# Antibody Fv substitutions at the FliW interface

A phenylalanine on a short helix of the flagellar assembly factor FliW marked this binding site, beside a loop rich in charged residues. The binder was an antibody Fv with a heavy chain (HC) and a light chain (LC). All structures were modeled, so every binding effect is a prediction rather than a measurement.

Target: MIIHTKFEETIEVDEKDIIHFEQGLPGFEDEKNFVLIPMEGTPFSTLQSVSTRELAFFTTNPFLFFKEYDFEIIKSVQEYLRIKDVSDVMIQVILTIHEPLEKSTANLQAPLVINYKENLAKQVVLLDTTYGTRHELNESNLMGQEG

Starting design: VH: EVQLVESGGGLVQPGGSLRLSCAASGFTFSSYAMNWVRQAPGKGLEWVGEIRSKFNSYTTHYAESVKGRFTISRDDSKNSLYLQMNSLKTEDTAVYYCARDAYSNNDANAKGQHEMPWGQGTTVTVSS VL: DIVMTQTPLSLSVTPGQPASISCKSSQSFEGRISSMYINWVLQKPGQSPQRLIYELSKRDSGVPDRFSGSGSGTDFTLKISRVEAEDVGVYYCMQPWKHWTFGQGTKLEIK

This is the structural model for those sequences.
């Protein structure tokens, strides 16, 4: 199928690669279908709405930047997303892009949890965490100097 | 294809210094975190430390057993990883391996970059 | 730091028979994303280490399907359904979450 993207005119996607957000995203609850489009040669992707060309989010694999990033996927979310094996889970986080690029921030408090085998996803707000919504990509404080 | 080649091992006295090198080829070296791992004779694998990619400002981390004595550095223009070992002890005697992290900061989609290559190792002997 | 404890440390197996290696972590990974990083590494005699299993249960390219990884919480297992002569070596469980941590290794030998 062919979709119109925010950053390119059109792309062809396999319908089986469409990721379904049953509850949409916070603030975009009516937007339920997205594709994850890698940006070649960078650690970034866009999460592009299938139905709304102007709606896309910059995302990344947070483990590339924040080695100690970790959280619990509670049982109700596991059941909702039909997660049977942790190895079927892909994690993405939404970015806020700033100039210079190193000042861009990641929302570590609300990861996108994706069962890529079932193509089901949810943005999960972590409740009992010290993670915030604006962690700078060049910041190393989570890693510490103690190793 | 992807290759990591360690060099610089040898015999050294306790209290001495030695610098190991790891030459990388077949991949975009600047995009990967790199690790040093050692194996004492007849023993298991022990992580020594890491150096992160340019996306993480080249930060380094070390095992407690070597912290303050060993320094990891890299030169992305030469595709080279280094381990400077100072104040060497007999318990530092081991084969030293360089190993690449499995994920690249240059690839937003990690699907195709799950390899974790290791070098052949270089032997350091610390003895009087 | 996370401690990874393997059992047994040595295993002697008749060719064609199954083998199982256990790895226990000092922290629970139950429901945690970090559990997807549990790896298994093989070091064959005279060779460098080589990863077999990544992300708990996924085989690296070229690894035979007789190798399987599983586990949850603190308990992880590598199984070989039918041991062959080429499988000899030392097997390590490994986690890279904070920094790389290895189990003690399990030496697999052929009877």
């Amino acid at each position: 199928m062919i979709i119109h993207t925010k950053f390119e005119e059109t792309i062809e996607v396999d319908e089986k690669d469409i990721i379904h957000f049953e509850q949409g995203l916070p603030g975009f609850e009516d937007e339920k279908n997205f594709v994850l489009i890698p940006m070649e040669g960078t650690p970034f992707s866009t999460l592009q709405s299938v139905s709304t060309r102007e709606l896309a989010f910059f995302t990344t694999n947070p483990f590339l930047f924040f080695k100690e990033y970790d959280f619990e996927i509670i049982k109700s979310v596991q059941e909702y997303l039909r997660i049977k094996d942790v190895s079927d889970v892909m994690i993405q986080v939404i970015l806020t892009i700033h100039e210079p690029l190193e000042k861009s921030t990641a929302n570590l408090q609300a990861p996108l949890v994706i069962n890529y085998k079932e193509n089901l996803a949810k943005q999960v707000v972590l409740l009992d965490t010290t993670y915030g919504t604006r962690h700078e990509l060049n910041e190393s404080n989570l890693m510490g100097q103690e190793g | 294809e992807v290759q990591l080649v360690e060099s610089g091992g040898g015999l050294v006295q306790p209290g001495g210094s030695l610098r190991l090198s790891c030459a990388a080829s077949g991949f975009t070296f600047s995009s990967y975190a790199m690790n040093w791992v050692r194996q004492a004779p007849g023993k298991g694998l022990e992580w020594v430390g890491e150096i992160r990619s340019k996306f993480n400002s080249y930060t380094t981390h070390y095992a407690e057993s070597v912290k303050g004595r060993f320094t990891i550095s890299r030169d992305d223009s030469k595709n080279s990883l280094y381990l400077q070992m100072n104040s060497l002890k007999t318990e530092d005697t081991a084969v030293y391996y360089c190993a690449r992290d499995a994920y690249s900061n240059n690839d937003a989609n990690a699907k195709g970059q799950h390899e974790m290559p290791w070098g052949q190792g270089t032997t350091v002997t610390v003895s009087s | 730091d996370i401690v990874m404890t393997q059992t047994p440390l040595s295993l002697s197996v008749t060719p064609g028979q199954p083998a199982s290696i256990s790895c226990k972590s000092s922290q629970s990974f139950e429901g945690r994303i970090s559990s997807m990083y549990i790896n298994w590494v093989l070091q064959k005699p005279g060779q460098s280490p080589q990863r077999l299993i990544y992300e708990l249960s996924k085989r690296d390219s070229g690894v035979p399907d007789r190798f399987s990884g599983s586990g949850s919480g603190t308990d992880f297992t590598l199984k070989i359904s039918r041991v062959e002569a080429e499988d000899v070596g030392v097997y390590y469980c490994m986690q890279p979450w904070k920094h790389w941590t290895f189990g003690q290794g399990t030496k697999l030998e052929i009877k």

Numbering runs sequentially along each chain. Binder residues are marked HC or LC, and unmarked ones, such as that phenylalanine, F63, belong to FliW. Each trial was compared with the parent, the best design up to that point.

1. HC N106F replaced a CDR-H3 asparagine that grazed G41 and T42. For this substitution, predicted binding was higher, and it was kept. The new ring rested on M90, probably giving the methionine a better nonpolar partner than an amide could.

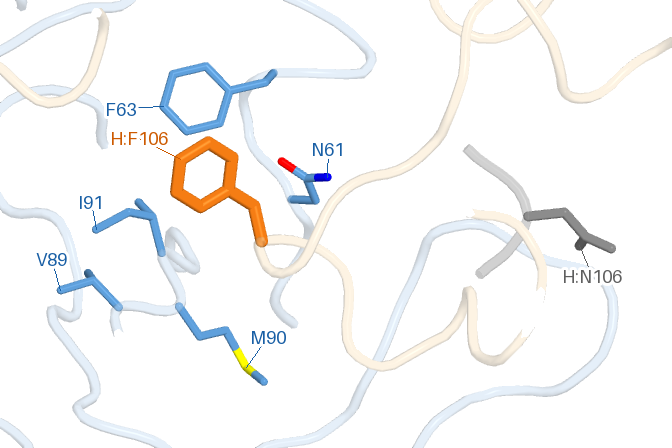
HC N106F near F63 and M90, with the old binder overlaid on the new pose, the old side chain gray, the new one orange and FliW residues blue. Each close-up shows one of several predicted models, with close polar atoms joined by dashes; some don't hold up in repeat predictions, and the text doesn't count them.

2. HC A108K changed a CDR-H3 alanine in light contact with L36, P38, S45, M90 and Q92. The binder bearing it was predicted to stick worse than the parent. No reliable pose emerged; a long, charged side chain may have suited this largely nonpolar patch poorly.

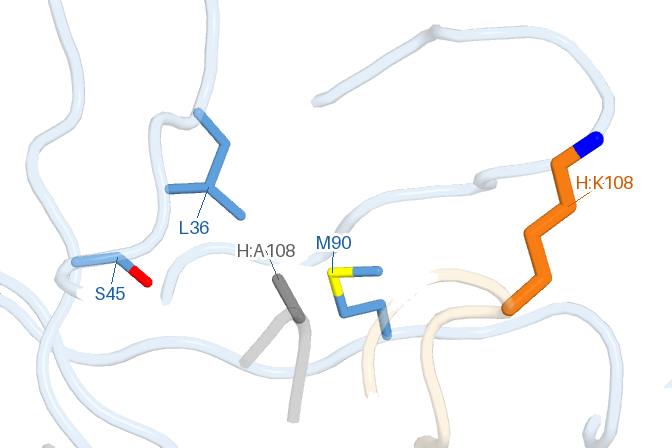
HC A108K overlaid on the parent's pose, near L36, S45 and M90.

3. HC T59Y + HC N109I + LC G31Y altered a threonine lying against S140, an asparagine without a lasting contact, and a glycine hydrogen-bonded to I73, backbone to backbone. Computed affinity decreased relative to the parent. The pose was uncertain, and no single substitution could be blamed.

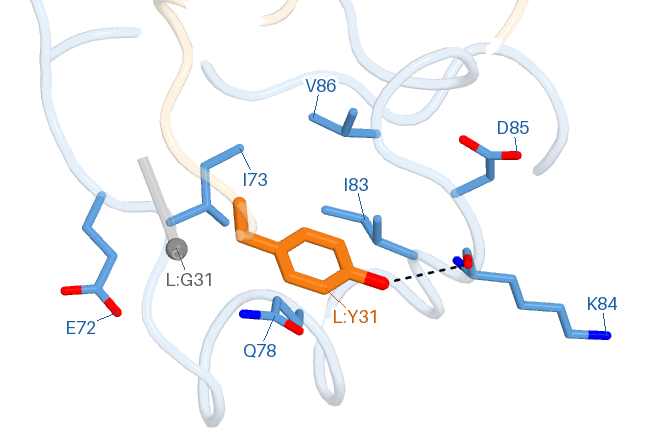
LC G31Y near E72, I73 and Q78.

4. HC N56L + HC N105F + LC P96T came next. HC N56 had touched F65 and hydrogen-bonded to the backbone of F65, L137 and E139. HC N105 had bonded to the S87 backbone and touched Y116, while LC P96 had no stable contact. Predicted binding improved greatly, and all three were kept. The pose shifted: HC F105 settled on P43 and F65, HC L56 brushed L64, S140 and N141, and LC T96 grazed K67. HC F55 left P43 and F65, while LC I33 gained V89. Aromatic packing on proline and phenylalanine plausibly helped, though no substitution was tested alone.

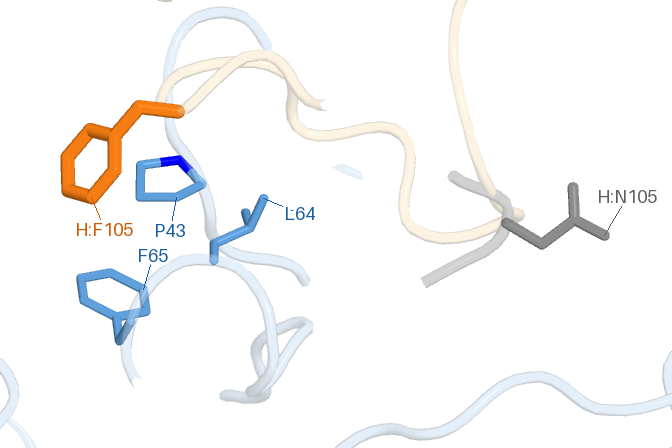
HC N105F near P43, L64 and F65, with the old binder overlaid on the new pose.

5. LC G31I put a branched side chain on the CDR-L1 glycine paired with the I73 backbone. Swapping it in left a much weaker predicted binder, with no dependable pose. Branching so near the main chain may have hindered the loop shape needed for that pairing.

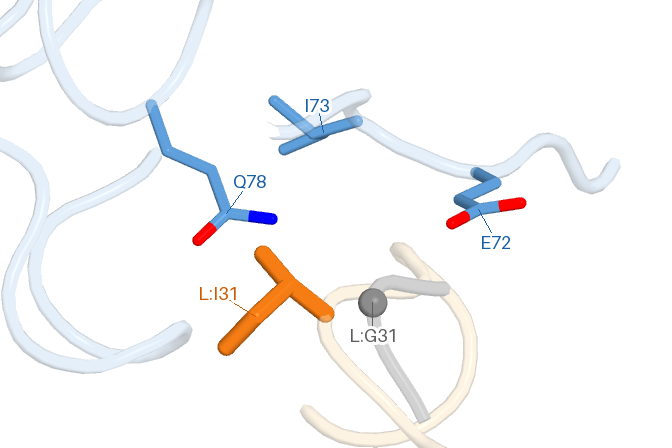
LC G31I beside E72, I73 and Q78.

6. HC L56R + HC S57W + LC I33Y replaced a leucine skimming L64, S140 and N141, a serine hydrogen-bonded to N141, and an isoleucine nestled among F63, D70, F71, V89 and I91. The set sharply weakened modeled binding. No pose could be trusted. Tyrosine may have been too bulky for the isoleucine's pocket, but the HC changes could also have contributed.

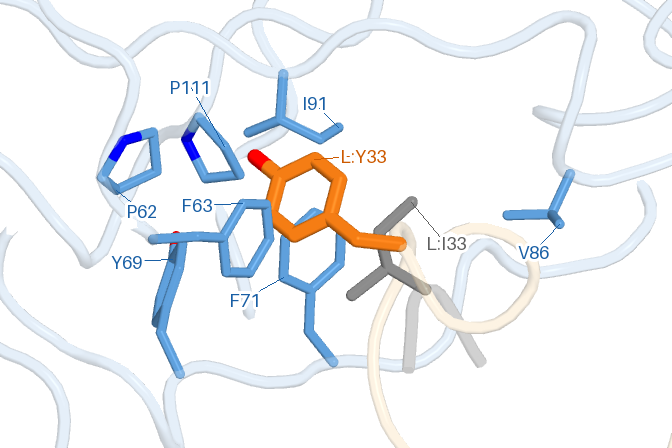
LC I33Y overlaid on the parent's pose, near F63, F71 and I91.

7. LC G31F placed a ring on the glycine bonded to I73. For this substitution, predicted binding was far lower. The backbone bond survived and the ring reached Q78, but LC I33 traded its packing against D70 and V89 for I73, and LC S34 stopped packing against D70. The added bulk seemed to unseat neighboring loop residues.

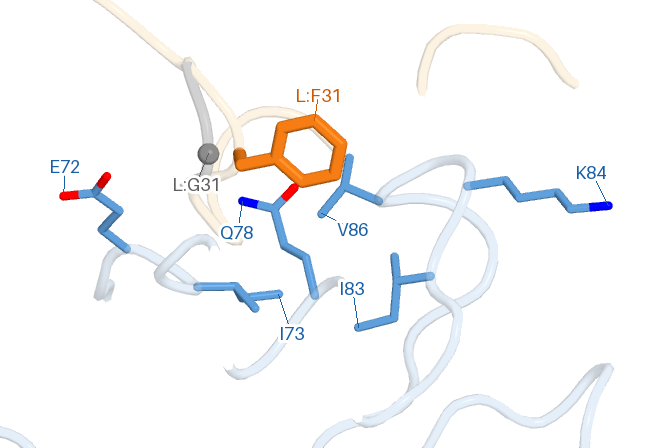
LC G31F near I73, Q78 and V86.

8. HC R52Y + HC F55H + HC F105R changed an arginine grazing K67, a phenylalanine with no persistent contact, and the ring covering P43 and F65. This binder was expected to stick far worse than the parent, and its placement was unresolved. Putting a charge on the nonpolar patch was one possible cause among the three changes.

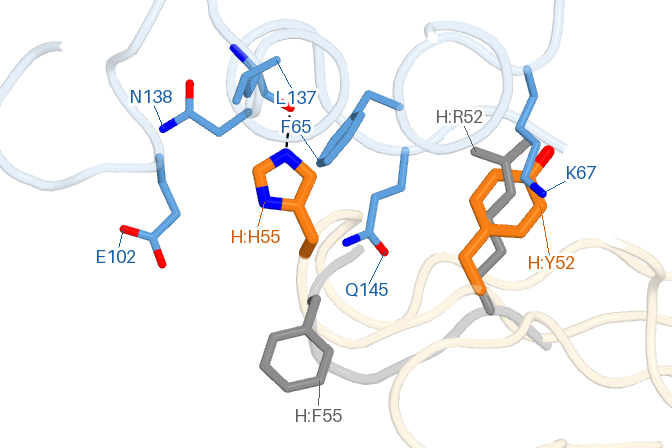
HC R52Y + HC F55H near F65, K67 and L137.

9. LC I33M changed only the pocket isoleucine, whose backbone also hydrogen-bonded to D70 and F71. Computed affinity fell steeply from the parent's, and no clear pose remained. Methionine is also nonpolar, so the pocket probably favored isoleucine's compact, branched shape.

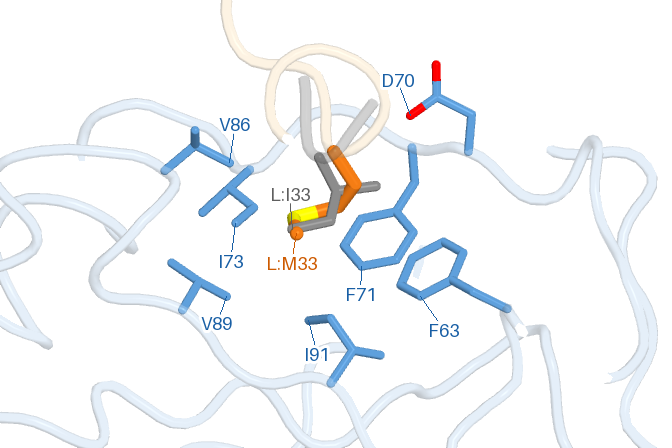
LC I33M among F63, F71, V89 and I91.

10. HC D101Y + LC I33A + LC E55D replaced an aspartate lacking steady contacts, the same isoleucine, and a glutamate just reaching V86 and S87. Predicted binding suffered badly, with no reliable pose. Alanine likely left the pocket underfilled, although its effect was not isolated.

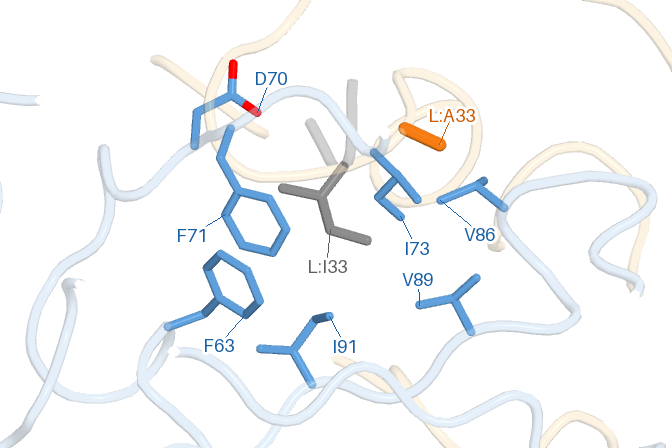
LC I33A overlaid on the parent's pose, near F63, F71 and V89.

11. LC M36S shortened a CDR-L1 methionine lying across F63 and V86. The swap left a far weaker binder in the prediction. The pose was indeterminate, but a small polar serine presumably could not span those two hydrophobic side chains.

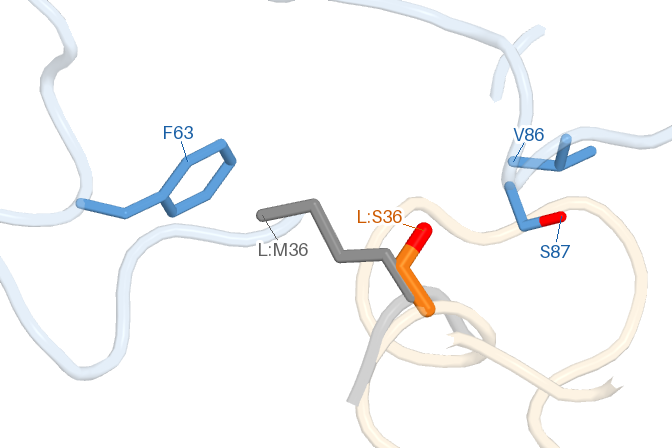
LC M36S beside F63, V86 and S87.

12. LC R32S removed a CDR-L1 arginine that lay along D70 and F71 and formed a salt bridge with D70. It greatly weakened computed binding and gave no settled pose. Serine probably lacked both the charge and the reach to engage this acidic loop.

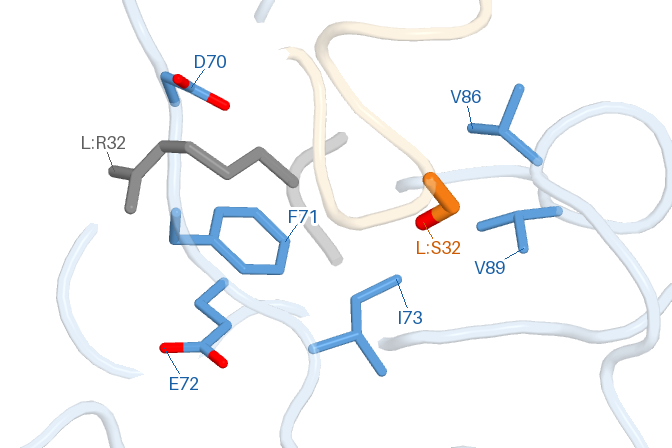
LC R32S overlaid on the parent's pose, near D70, F71 and E72.

13. LC Y37F took the hydroxyl off a CDR-L1 ring resting against F63. Predicted binding was higher, and the variant became the parent. The ring stayed on F63, HC F105 gained L64, and LC W97 hydrogen-bonded to the Y69 backbone, while HC F106 lost P43 and HC K111 lost M90. The change may have avoided the cost of burying a polar group.

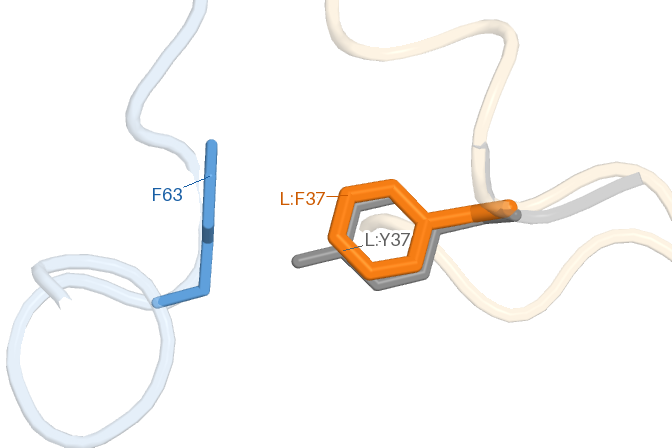
LC Y37F beside F63.

14. HC A110M + LC F37M + LC W97K replaced an alanine brushing M90 and Q92, the ring on F63, and a CDR-L3 tryptophan that covered E68 and D70 and bonded to the Y69 backbone. The resulting binder was predicted to stick much worse than the parent. Both methionines touched F63, HC M110 also met N61, and LC K97 formed a salt bridge with D70. These gains apparently could not replace two aromatic side chains, though individual effects remained unknown.

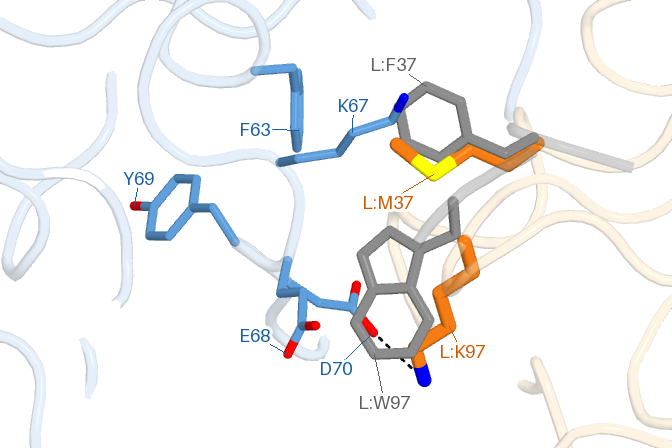
LC W97K + LC F37M near F63, E68, Y69 and D70.

15. LC G31F was tried again on the newer parent, whose glycine still paired with I73. Modeled affinity decreased sharply. The ring again met Q78 with the backbone bond intact, and only the contact between HC A108 and P38 was lost. The contacts did not explain so large a drop.

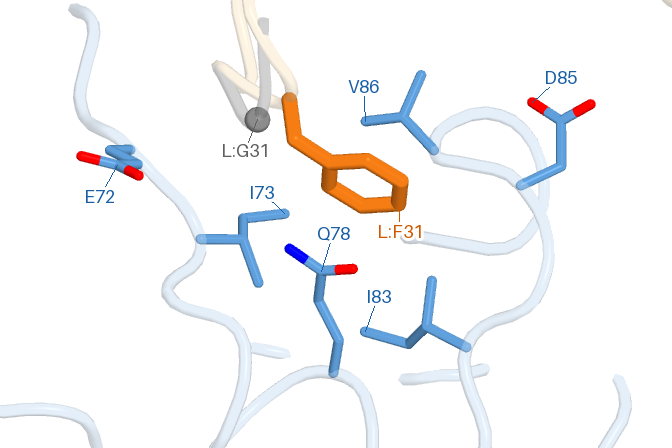
LC G31F near I73, Q78 and D85.

16. LC S35A removed the hydroxyl from a CDR-L1 serine that scarcely reached V86. Predicted binding improved, and the substitution was kept. The alanine sat against V86, and LC W97 gained a hydrogen bond to the E68 backbone. A methyl group likely matched the valine better than a polar side chain did.

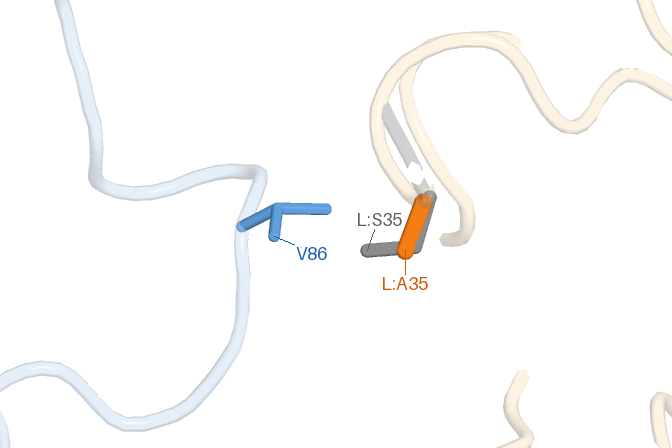
LC S35A beside V86.

The best design came from trial 16 and carried HC N56L + HC N105F + HC N106F + LC S35A + LC Y37F + LC P96T. It was predicted to bind far better than the starting design, with a confidently modeled interface.

Final design: VH: EVQLVESGGGLVQPGGSLRLSCAASGFTFSSYAMNWVRQAPGKGLEWVGEIRSKFLSYTTHYAESVKGRFTISRDDSKNSLYLQMNSLKTEDTAVYYCARDAYSFFDANAKGQHEMPWGQGTTVTVSS VL: DIVMTQTPLSLSVTPGQPASISCKSSQSFEGRISAMFINWVLQKPGQSPQRLIYELSKRDSGVPDRFSGSGSGTDFTLKISRVEAEDVGVYYCMQTWKHWTFGQGTKLEIK

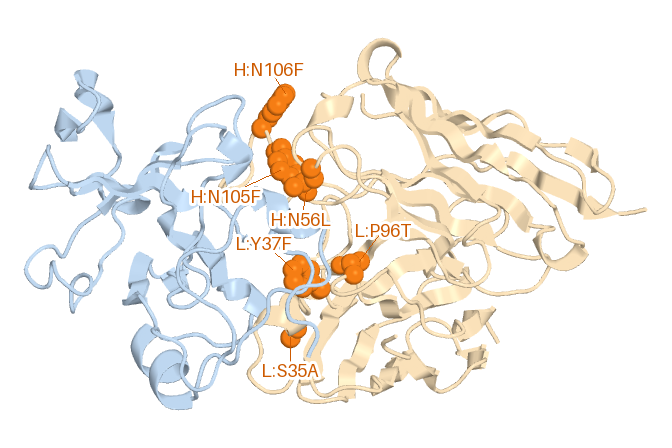
The final complex, with FliW pale blue, the binder pale orange and side chains that differ from the start as orange spheres.

## What the predictions favored

CDR-L1 carried much of the interface. The predictions favored glycine at LC 31 against the I73 backbone, arginine at LC 32 for D70, and isoleucine at LC 33 in the pocket formed by F63, F71, V89 and I91. Over V86 and F63 they preferred a nonpolar run of LC A35, LC M36 and LC F37.

Aromatic residues were favored around this core. HC F105, introduced in a combination, covered P43, L64 and F65; HC F106 ended up against G41; and LC W97 lay along E68 to D70. Polar contacts from HC E50 to K67, LC S57 to D85 and S87, and LC K58 to Y116 were present but never tested.

The predictions argued against adding bulk at LC 31, reshaping LC I33, shortening LC R32 or LC M36 to serine, and placing lysine at HC 108. Combinations that traded interface rings for charged side chains also fared poorly, even when a new salt bridge formed.